We start on the face of the target that the binder covers: a stretch of helical surface, greasy in the middle and dotted with acidic side chains. The target is a PCRF domain-containing protein from Chloroflexota, and this may be just one domain of it. The binder is a nanobody.

Target sequence: MDALKQEVRQAWEERVIEAQTKIWETIEPELARWQYEQMNAQRLLSKAQDQAGRETWQTQVDVYQMLVIEAENDLEKEQEELALCEAMIAEIDADLAASD

Starting nanobody, our first reference: QVQLQESGGGLVQAGGSLRLSCAASGRTDSTQYMGWFRQAPGKEREFVAAIRLSSGNTYDADSVKGRFAISRDNAKNTVYLQMNSLKPEDTAVYYCAAFNVVYSGGSPSIYDYWGQGTQVTVSS

Backbone model:
Amino acid sequence: MDALKQEVRQAWEERVIEAQTKIWETIEPELARWQYEQMNAQRLLSKAQDQAGRETWQTQVDVYQMLVIEAENDLEKEQEELALCEAMIAEIDADLAASD
Amino acid sequence: QVQLQESGGGLVQAGGSLRLSCAASGRTDSTQYMGWFRQAPGKEREFVAAIRLSSGNTYDADSVKGRFAISRDNAKNTVYLQMNSLKPEDTAVYYCAAFNVVYSGGSPSIYDYWGQGTQVTVSS
Repeated sequence: MDALKQEVRQAWEERVIEAQTKIWETIEPELARWQYEQMNAQRLLSKAQDQAGRETWQTQVDVYQMLVIEAENDLEKEQEELALCEAMIAEIDADLAASD
Repeated sequence: QVQLQESGGGLVQAGGSLRLSCAASGRTDSTQYMGWFRQAPGKEREFVAAIRLSSGNTYDADSVKGRFAISRDNAKNTVYLQMNSLKPEDTAVYYCAAFNVVYSGGSPSIYDYWGQGTQVTVSS
């Protein structure tokens, strides 16, 4: 009987939903926001006309660069989770098909 | 107000190691990130590594990935930069920084504090 395999499959599907939710609702919006803010800070840095202005905008560029790196690493981590979960579901589906 | 005190810089031969330390004091309870930036002569300051204090997650620049590691003590008041396999290109002043991102009306504001910098010199 394949009821146990379906229960295990459901657990993997719940992890897929969790990872997709983090990506869609948090990580991708944050990444897009930080990339925009970094571009804006770089533009303002290029227009700075004194050392105080350059230091102000250079600090913003530096911090937004770090925030982009954080979001990119978080995205990669969740994409690896998705790939794992999809592989496990595919294995279960193949087993179920072979039992027909 | 956050105060940052750096230590551990110096002269080292290529291939060697150093560990930088940065102790934070003052109002550290609202600090979201601590990290390291560096500036070589004639170059713009660049990001090296950071840690998000709430999660302990760490983030490295590609130029130092696999060679440098940021970490923190249990009290979360001190961060370290372990620098291995040092190259002459790593010669720079290293700055510790602490910062927050605060949203007001949908726009982020950066609140930041910087140490005085410590010189790292890697001889070939």

Nothing here comes from the bench: a structure prediction model supplies the poses, and its own rating of each interface supplies the verdicts. Binder residues are counted straight along the chain.

On the target, M66, L67, V63 and Y64 form the greasy middle. W34 and E37 sit to one side, and D62 and E70 supply negative charge. In the starting model, the binder's Y33 (CDR1), Y59 (CDR2) and F99 and I110 (CDR3) lie on this surface, while its R52 (CDR2) forms a salt bridge with target E70.

### Variant 1: Y33->G with G106->D

The first swap removes the CDR1 tyrosine, which packs against target M66, L67 and E70 and hydrogen-bonds to E70. The second is in CDR3, where G106 uses its backbone to hydrogen-bond to target R33. Predicted binding after Y33->G and G106->D is reduced, tentatively, so the reference stays. The model finds no pose it trusts, so there are no new contacts to read. Glycine has no side chain to replace the tyrosine's contacts, which may contribute, but the pair can't be separated.

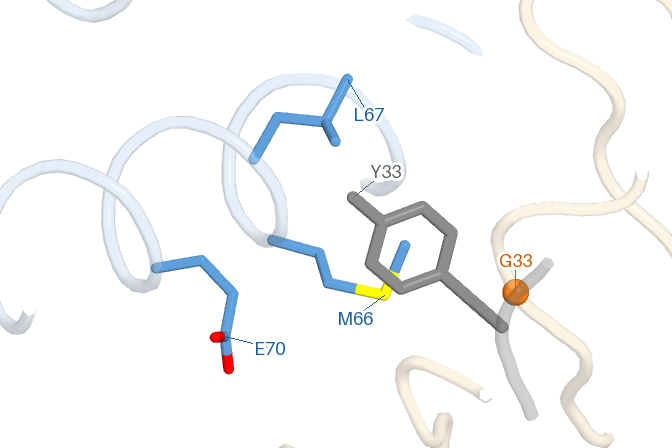
Y33->G, with the old side chain in gray, the new residue in orange and target residues M66, L67 and E70 in blue. These views use one predicted model apiece and draw its polar contacts as dashes; the description keeps to bonds found in a majority of the models.

### Variant 2: G106->S with D112->K

Here is G106 again, with its backbone hydrogen bond to target R33, now becoming serine. Late in CDR3, D112 only grazes target T59, and it becomes lysine. The predicted effect of the pair is unfavorable for binding, and the reference holds. No reliable placement emerges for either new residue. With so little contact at D112 to begin with, the contacts don't tell us which swap matters.

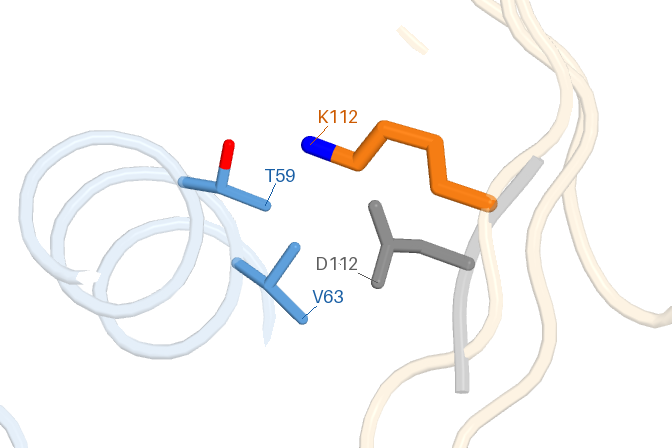
D112->K, drawn with target residues T59 and V63.

### Variant 3: V102->G with Y103->I

Both swaps are in CDR3. V102 has no lasting contact with the target, while its neighbor Y103 packs on target W34. Under V102->G and Y103->I, predicted binding is impaired, and we keep the reference. The interface isn't modelled with confidence. One plausible reason is that isoleucine lacks the aromatic ring that tyrosine lays against W34, though the glycine next door may matter too.

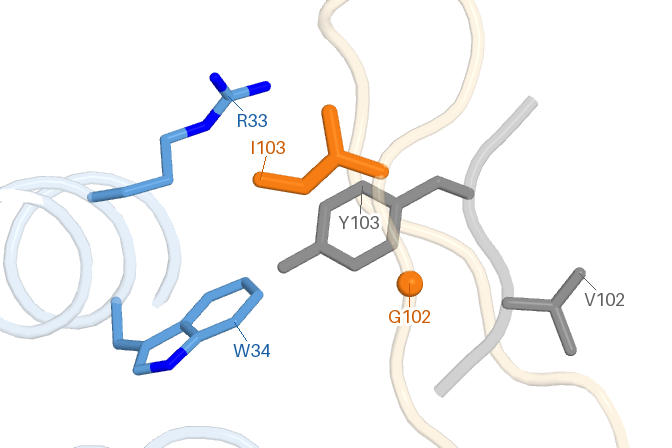
Y103->I and V102->G, drawn with target residues R33 and W34.

### Variant 4: Y59->G with F99->Y

Y59, in CDR2, packs on target I69, E70 and N73 and hydrogen-bonds to E70. F99, in CDR3, packs on V63 and M66. When Y59->G and F99->Y are evaluated together, the prediction is that they hurt binding, and the reference is unchanged. Again the pose is too uncertain to read. Glycine gives up every side-chain contact at 59, while tyrosine adds a polar hydroxyl to a ring that sits on greasy residues. Either could contribute.

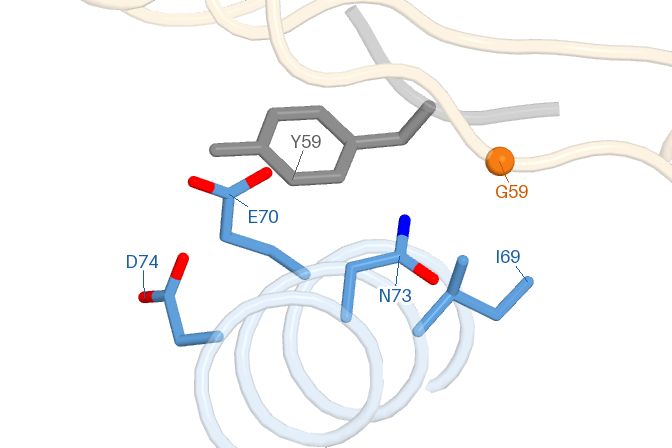
Y59->G, drawn with target residues I69, E70, N73 and D74.

### Variant 5: T58->K with F99->G

T58, in CDR2, makes only slight contact with target N73. F99 is the same CDR3 ring on V63 and M66, this time removed altogether. Predicted binding after T58->K and F99->G is reduced, tentatively, and the reference carries on. The model doesn't commit to a binding arrangement. The likelier reason is the lost ring, since T58 has little to lose, but that remains an inference.

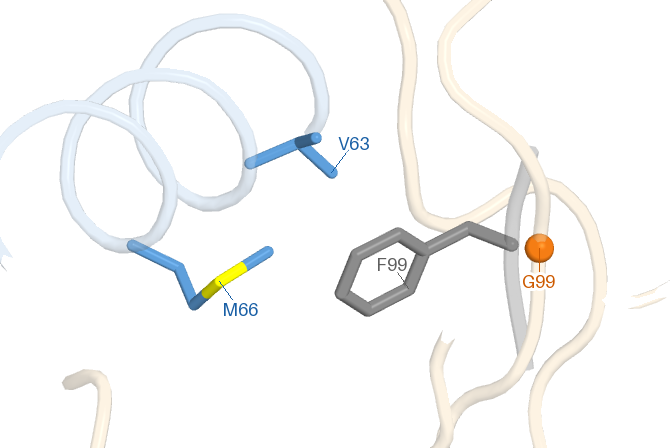
F99->G, laid onto the earlier pose beside target residues V63 and M66.

### Variant 6: F99->T with P108->K

F99 now becomes threonine. Further along CDR3, P108 packs on target W34, E37 and Y64, and it becomes lysine. The predicted effect is unfavorable for binding, so the reference remains. No dependable new contacts can be listed. Threonine is smaller than phenylalanine and has no ring to cover V63 and M66, which may be part of the story. Lysine's share is unknown.

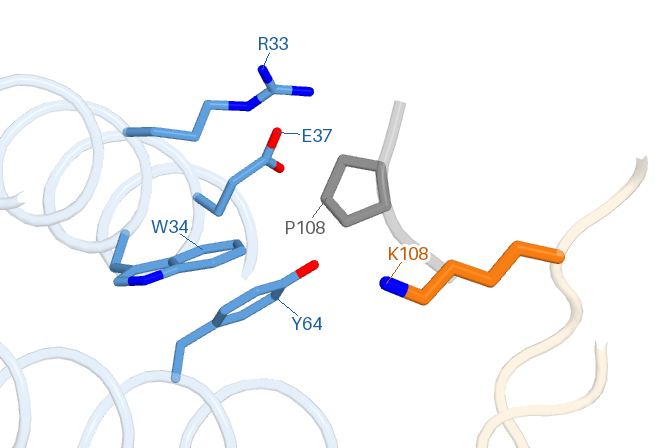
P108->K, laid onto the earlier pose beside target residues R33, W34, E37 and Y64.

### Variant 7: V101->K with V102->D

V101, in CDR3, packs on target L67. V102, beside it, has no steady partner. Under V101->K and V102->D, binding is predicted to be impaired, and the reference stays put. The model leaves the complex unresolved. Lysine puts a charge where a greasy side chain met leucine, a likely cost, though the new aspartate can't be excluded.

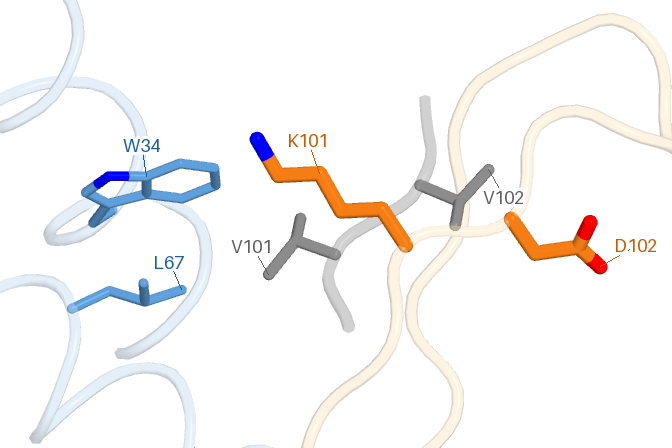
V101->K and V102->D, laid onto the earlier pose beside target residues W34 and L67.

### Variant 8: I110->D with D112->S

I110, in CDR3, packs on target Q60, V63 and Y64. D112 is the residue that only grazes T59. Evaluated together, I110->D and D112->S are predicted to hurt binding, and the reference survives. There is no trustworthy pose to inspect. Aspartate is a poor match for V63 because it brings charge to a greasy contact, and that may be the main problem.

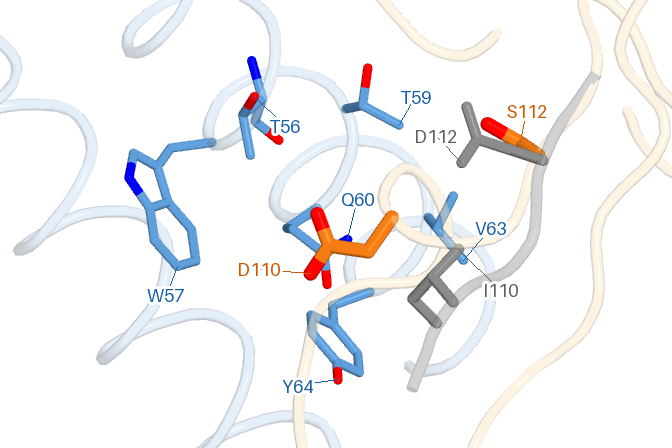
I110->D and D112->S, laid onto the earlier pose beside target residues T56, W57, T59, Q60, V63 and Y64.

### Variant 9: P108->T with I110->L

We return to two CDR3 positions: P108, on target W34, E37 and Y64, and I110, on Q60, V63 and Y64. Predicted binding after P108->T and I110->L is improved, tentatively, and this pair becomes the new reference. T108 keeps all three packing partners and gains a hydrogen bond to E37. L110 still packs on Q60 and V63. Elsewhere, binder E44 gains a salt bridge with target R54, while binder R45 loses its own with D62. The added polar contact at 108 may help, but credit belongs to the pair.

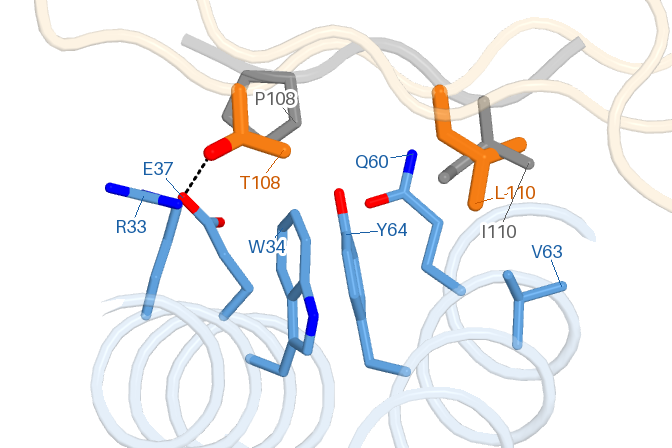
P108->T and I110->L, drawn with target residues R33, W34, E37, Q60, V63 and Y64.

### Variant 10: S55->R

This is a single swap in CDR2, where S55 has no steady contact with the target. The predicted effect of S55->R is favorable for binding, and the arginine joins the reference. R55 packs on target E70 and forms salt bridges with E70 and D74. The likely reason is simple: a positive side chain now meets two negative ones. No other swap shares the credit.

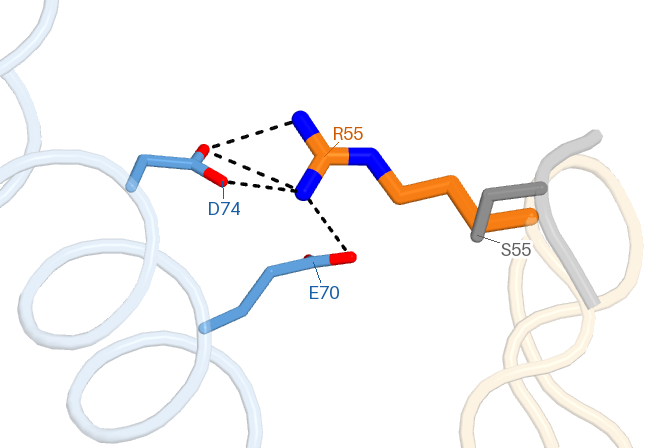
S55->R, drawn with target residues E70 and D74.

### Variant 11: F99->M with L110->M

In the current reference, F99 packs on target T59 and V63, and L110 packs on Q60, V63 and Y64. Both become methionine. Under F99->M and L110->M, predicted binding is severely impaired, and the reference doesn't move. The model has no confident pose to offer. Methionine is greasy too, so polarity doesn't explain the drop. Losing the ring at 99 is one possibility.

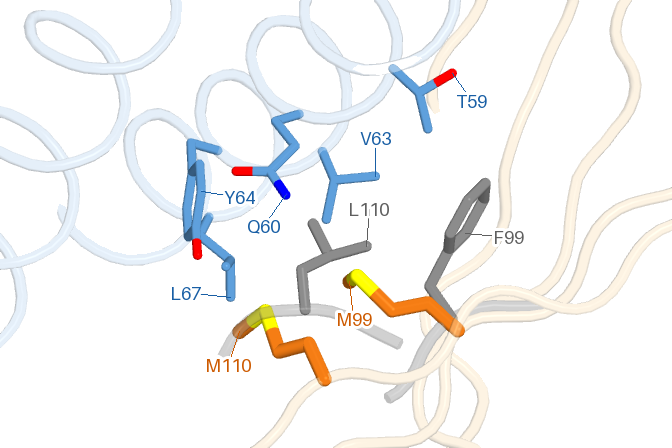
L110->M and F99->M, laid onto the earlier pose beside target residues T59, Q60, V63, Y64 and L67.

### Variant 12: Y33->L with Y59->R

Y33 packs on target M66 and L67 and hydrogen-bonds to E70. Y59 now packs on M66 and I69. Evaluated as a pair, Y33->L and Y59->R are predicted to hurt binding badly, and the reference is kept. This time we can see the contacts. L33 still packs on M66 and L67 but loses the hydrogen bond, and R59 packs on Q65, M66 and I69. The lost polar contact may count, but the contacts don't account for so large a fall.

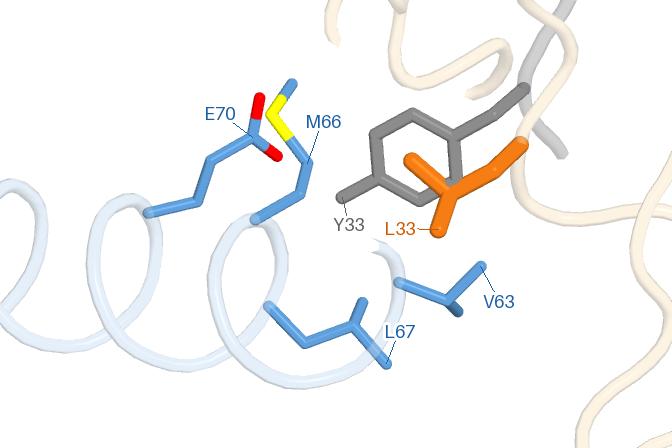
Y33->L, drawn with target residues V63, M66, L67 and E70.

### Variant 13: S109->R

S109, in CDR3, comes only marginally close to target Y64. Predicted binding after S109->R is about unchanged, tentatively, so the reference stays as it is. R109 has the same marginal contact with Y64. The long, charged side chain finds no partner, which fits the flat result.

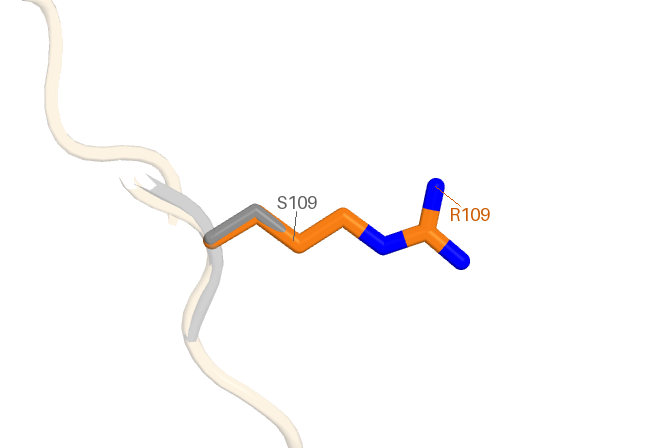
S109->R, with no target residue close enough to be drawn.

### Variant 14: R52->E with T108->V

R52, in CDR2, packs on target E70 and forms a salt bridge with it. T108 hydrogen-bonds to E37 and packs on E37 and Y64. The predicted effect of R52->E and T108->V is strongly unfavorable for binding, and the reference stands. No pose is firm enough to describe. Glutamate at 52 would swap an attraction to E70 for a repulsion, a likely contributor. Valine also can't make threonine's side-chain hydrogen bond, so the blame stays shared.

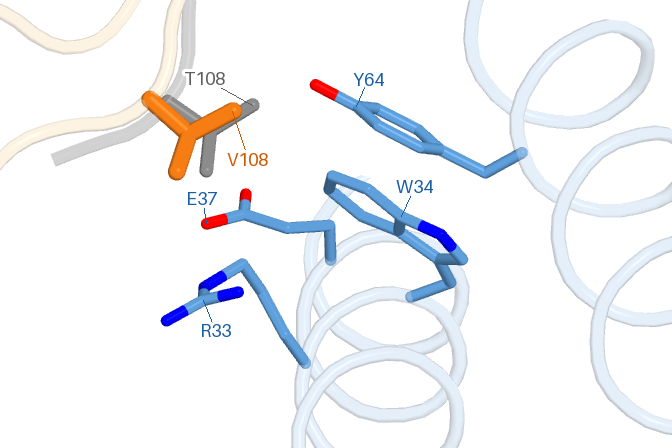
T108->V, drawn with target residues R33, W34, E37 and Y64.

### Variant 15: Y59->N with D112->F

Y59 packs on target M66 and I69, and D112 still only grazes T59. Under Y59->N and D112->F, predicted binding is greatly improved, and both swaps enter the reference. N59 packs on M66, and its side chain hydrogen-bonds to M66's backbone. F112 packs on T59 and V63, and F99 regains M66. A greasy ring replacing a charged side chain beside V63 is a reasonable part of the explanation, but the two swaps aren't separated.

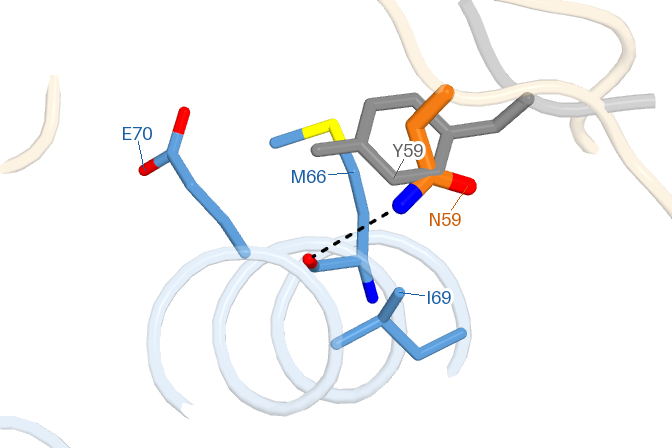
Y59->N, drawn with target residues M66, I69 and E70.

### Variant 16: V101->I with L110->I

V101 packs on target W34 and L67, and L110 packs on Q60, V63 and Y64. Both become isoleucine. Evaluated together, V101->I and L110->I are predicted neither to help nor to hurt, and the reference is retained. Both positions keep the same partners. Similar greasy side chains fill similar roles, which probably explains the tie.

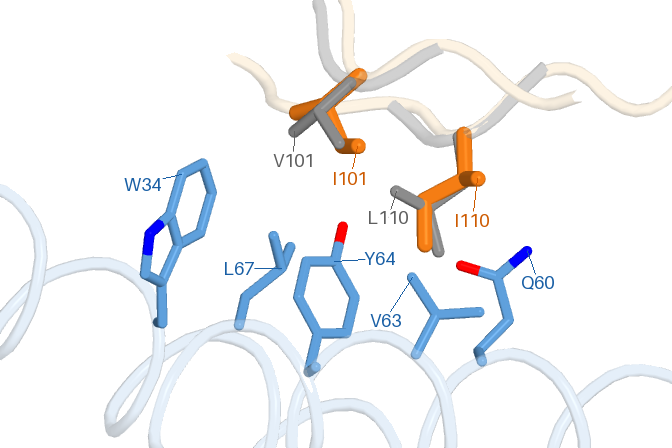
L110->I and V101->I, drawn with target residues W34, Q60, V63, Y64 and L67.

### Where the reference ends up

The best design overall is the one from variant 15. It carries S55->R, Y59->N, P108->T, I110->L and D112->F, and it is predicted to bind far better than the start.

Final design: QVQLQESGGGLVQAGGSLRLSCAASGRTDSTQYMGWFRQAPGKEREFVAAIRLSRGNTNDADSVKGRFAISRDNAKNTVYLQMNSLKPEDTAVYYCAAFNVVYSGGSTSLYFYWGQGTQVTVSS

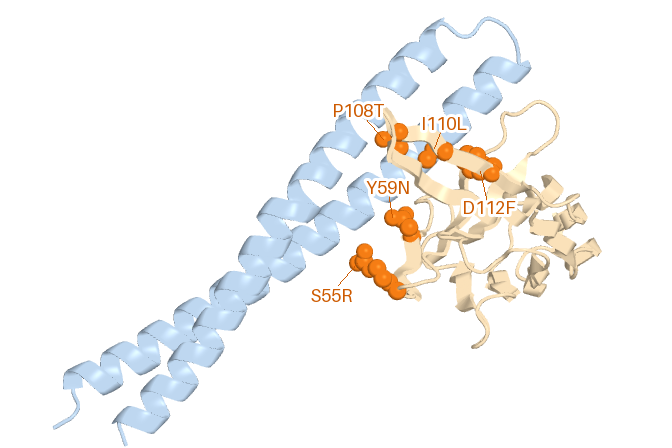
The whole final complex, with the target in pale blue, the binder in pale orange and the side chains that differ from the start as orange spheres.

### What this target wants from a binder

The predictions favor a greasy CDR3 over the target's V63, M66 and L67. Phenylalanine is the best residue seen at 99: tyrosine, glycine, threonine and methionine all appear in losing pairs. Position 101 suits valine or isoleucine, and 110 suits leucine or isoleucine. Charge at either appears only in losing pairs, as does methionine at 110. At 112, phenylalanine arrives with the largest gain, shared with N59.

Around that core, the predictions favor positive charge facing the target's acids. R55 has the clearest support because it was tested alone, and R52 pairs with E70. Tyrosine at 33 combines greasy packing with a hydrogen bond to E70, and both replacements fall in losing pairs. Threonine at 108 can pack and also reach E37. Asparagine at 59 looks promising, but its credit is shared.

What to avoid, on these predictions, is trimming the aromatic contacts, putting charge into the greasy center, or placing a negative side chain opposite E70. A long side chain with no partner, like R109, buys nothing.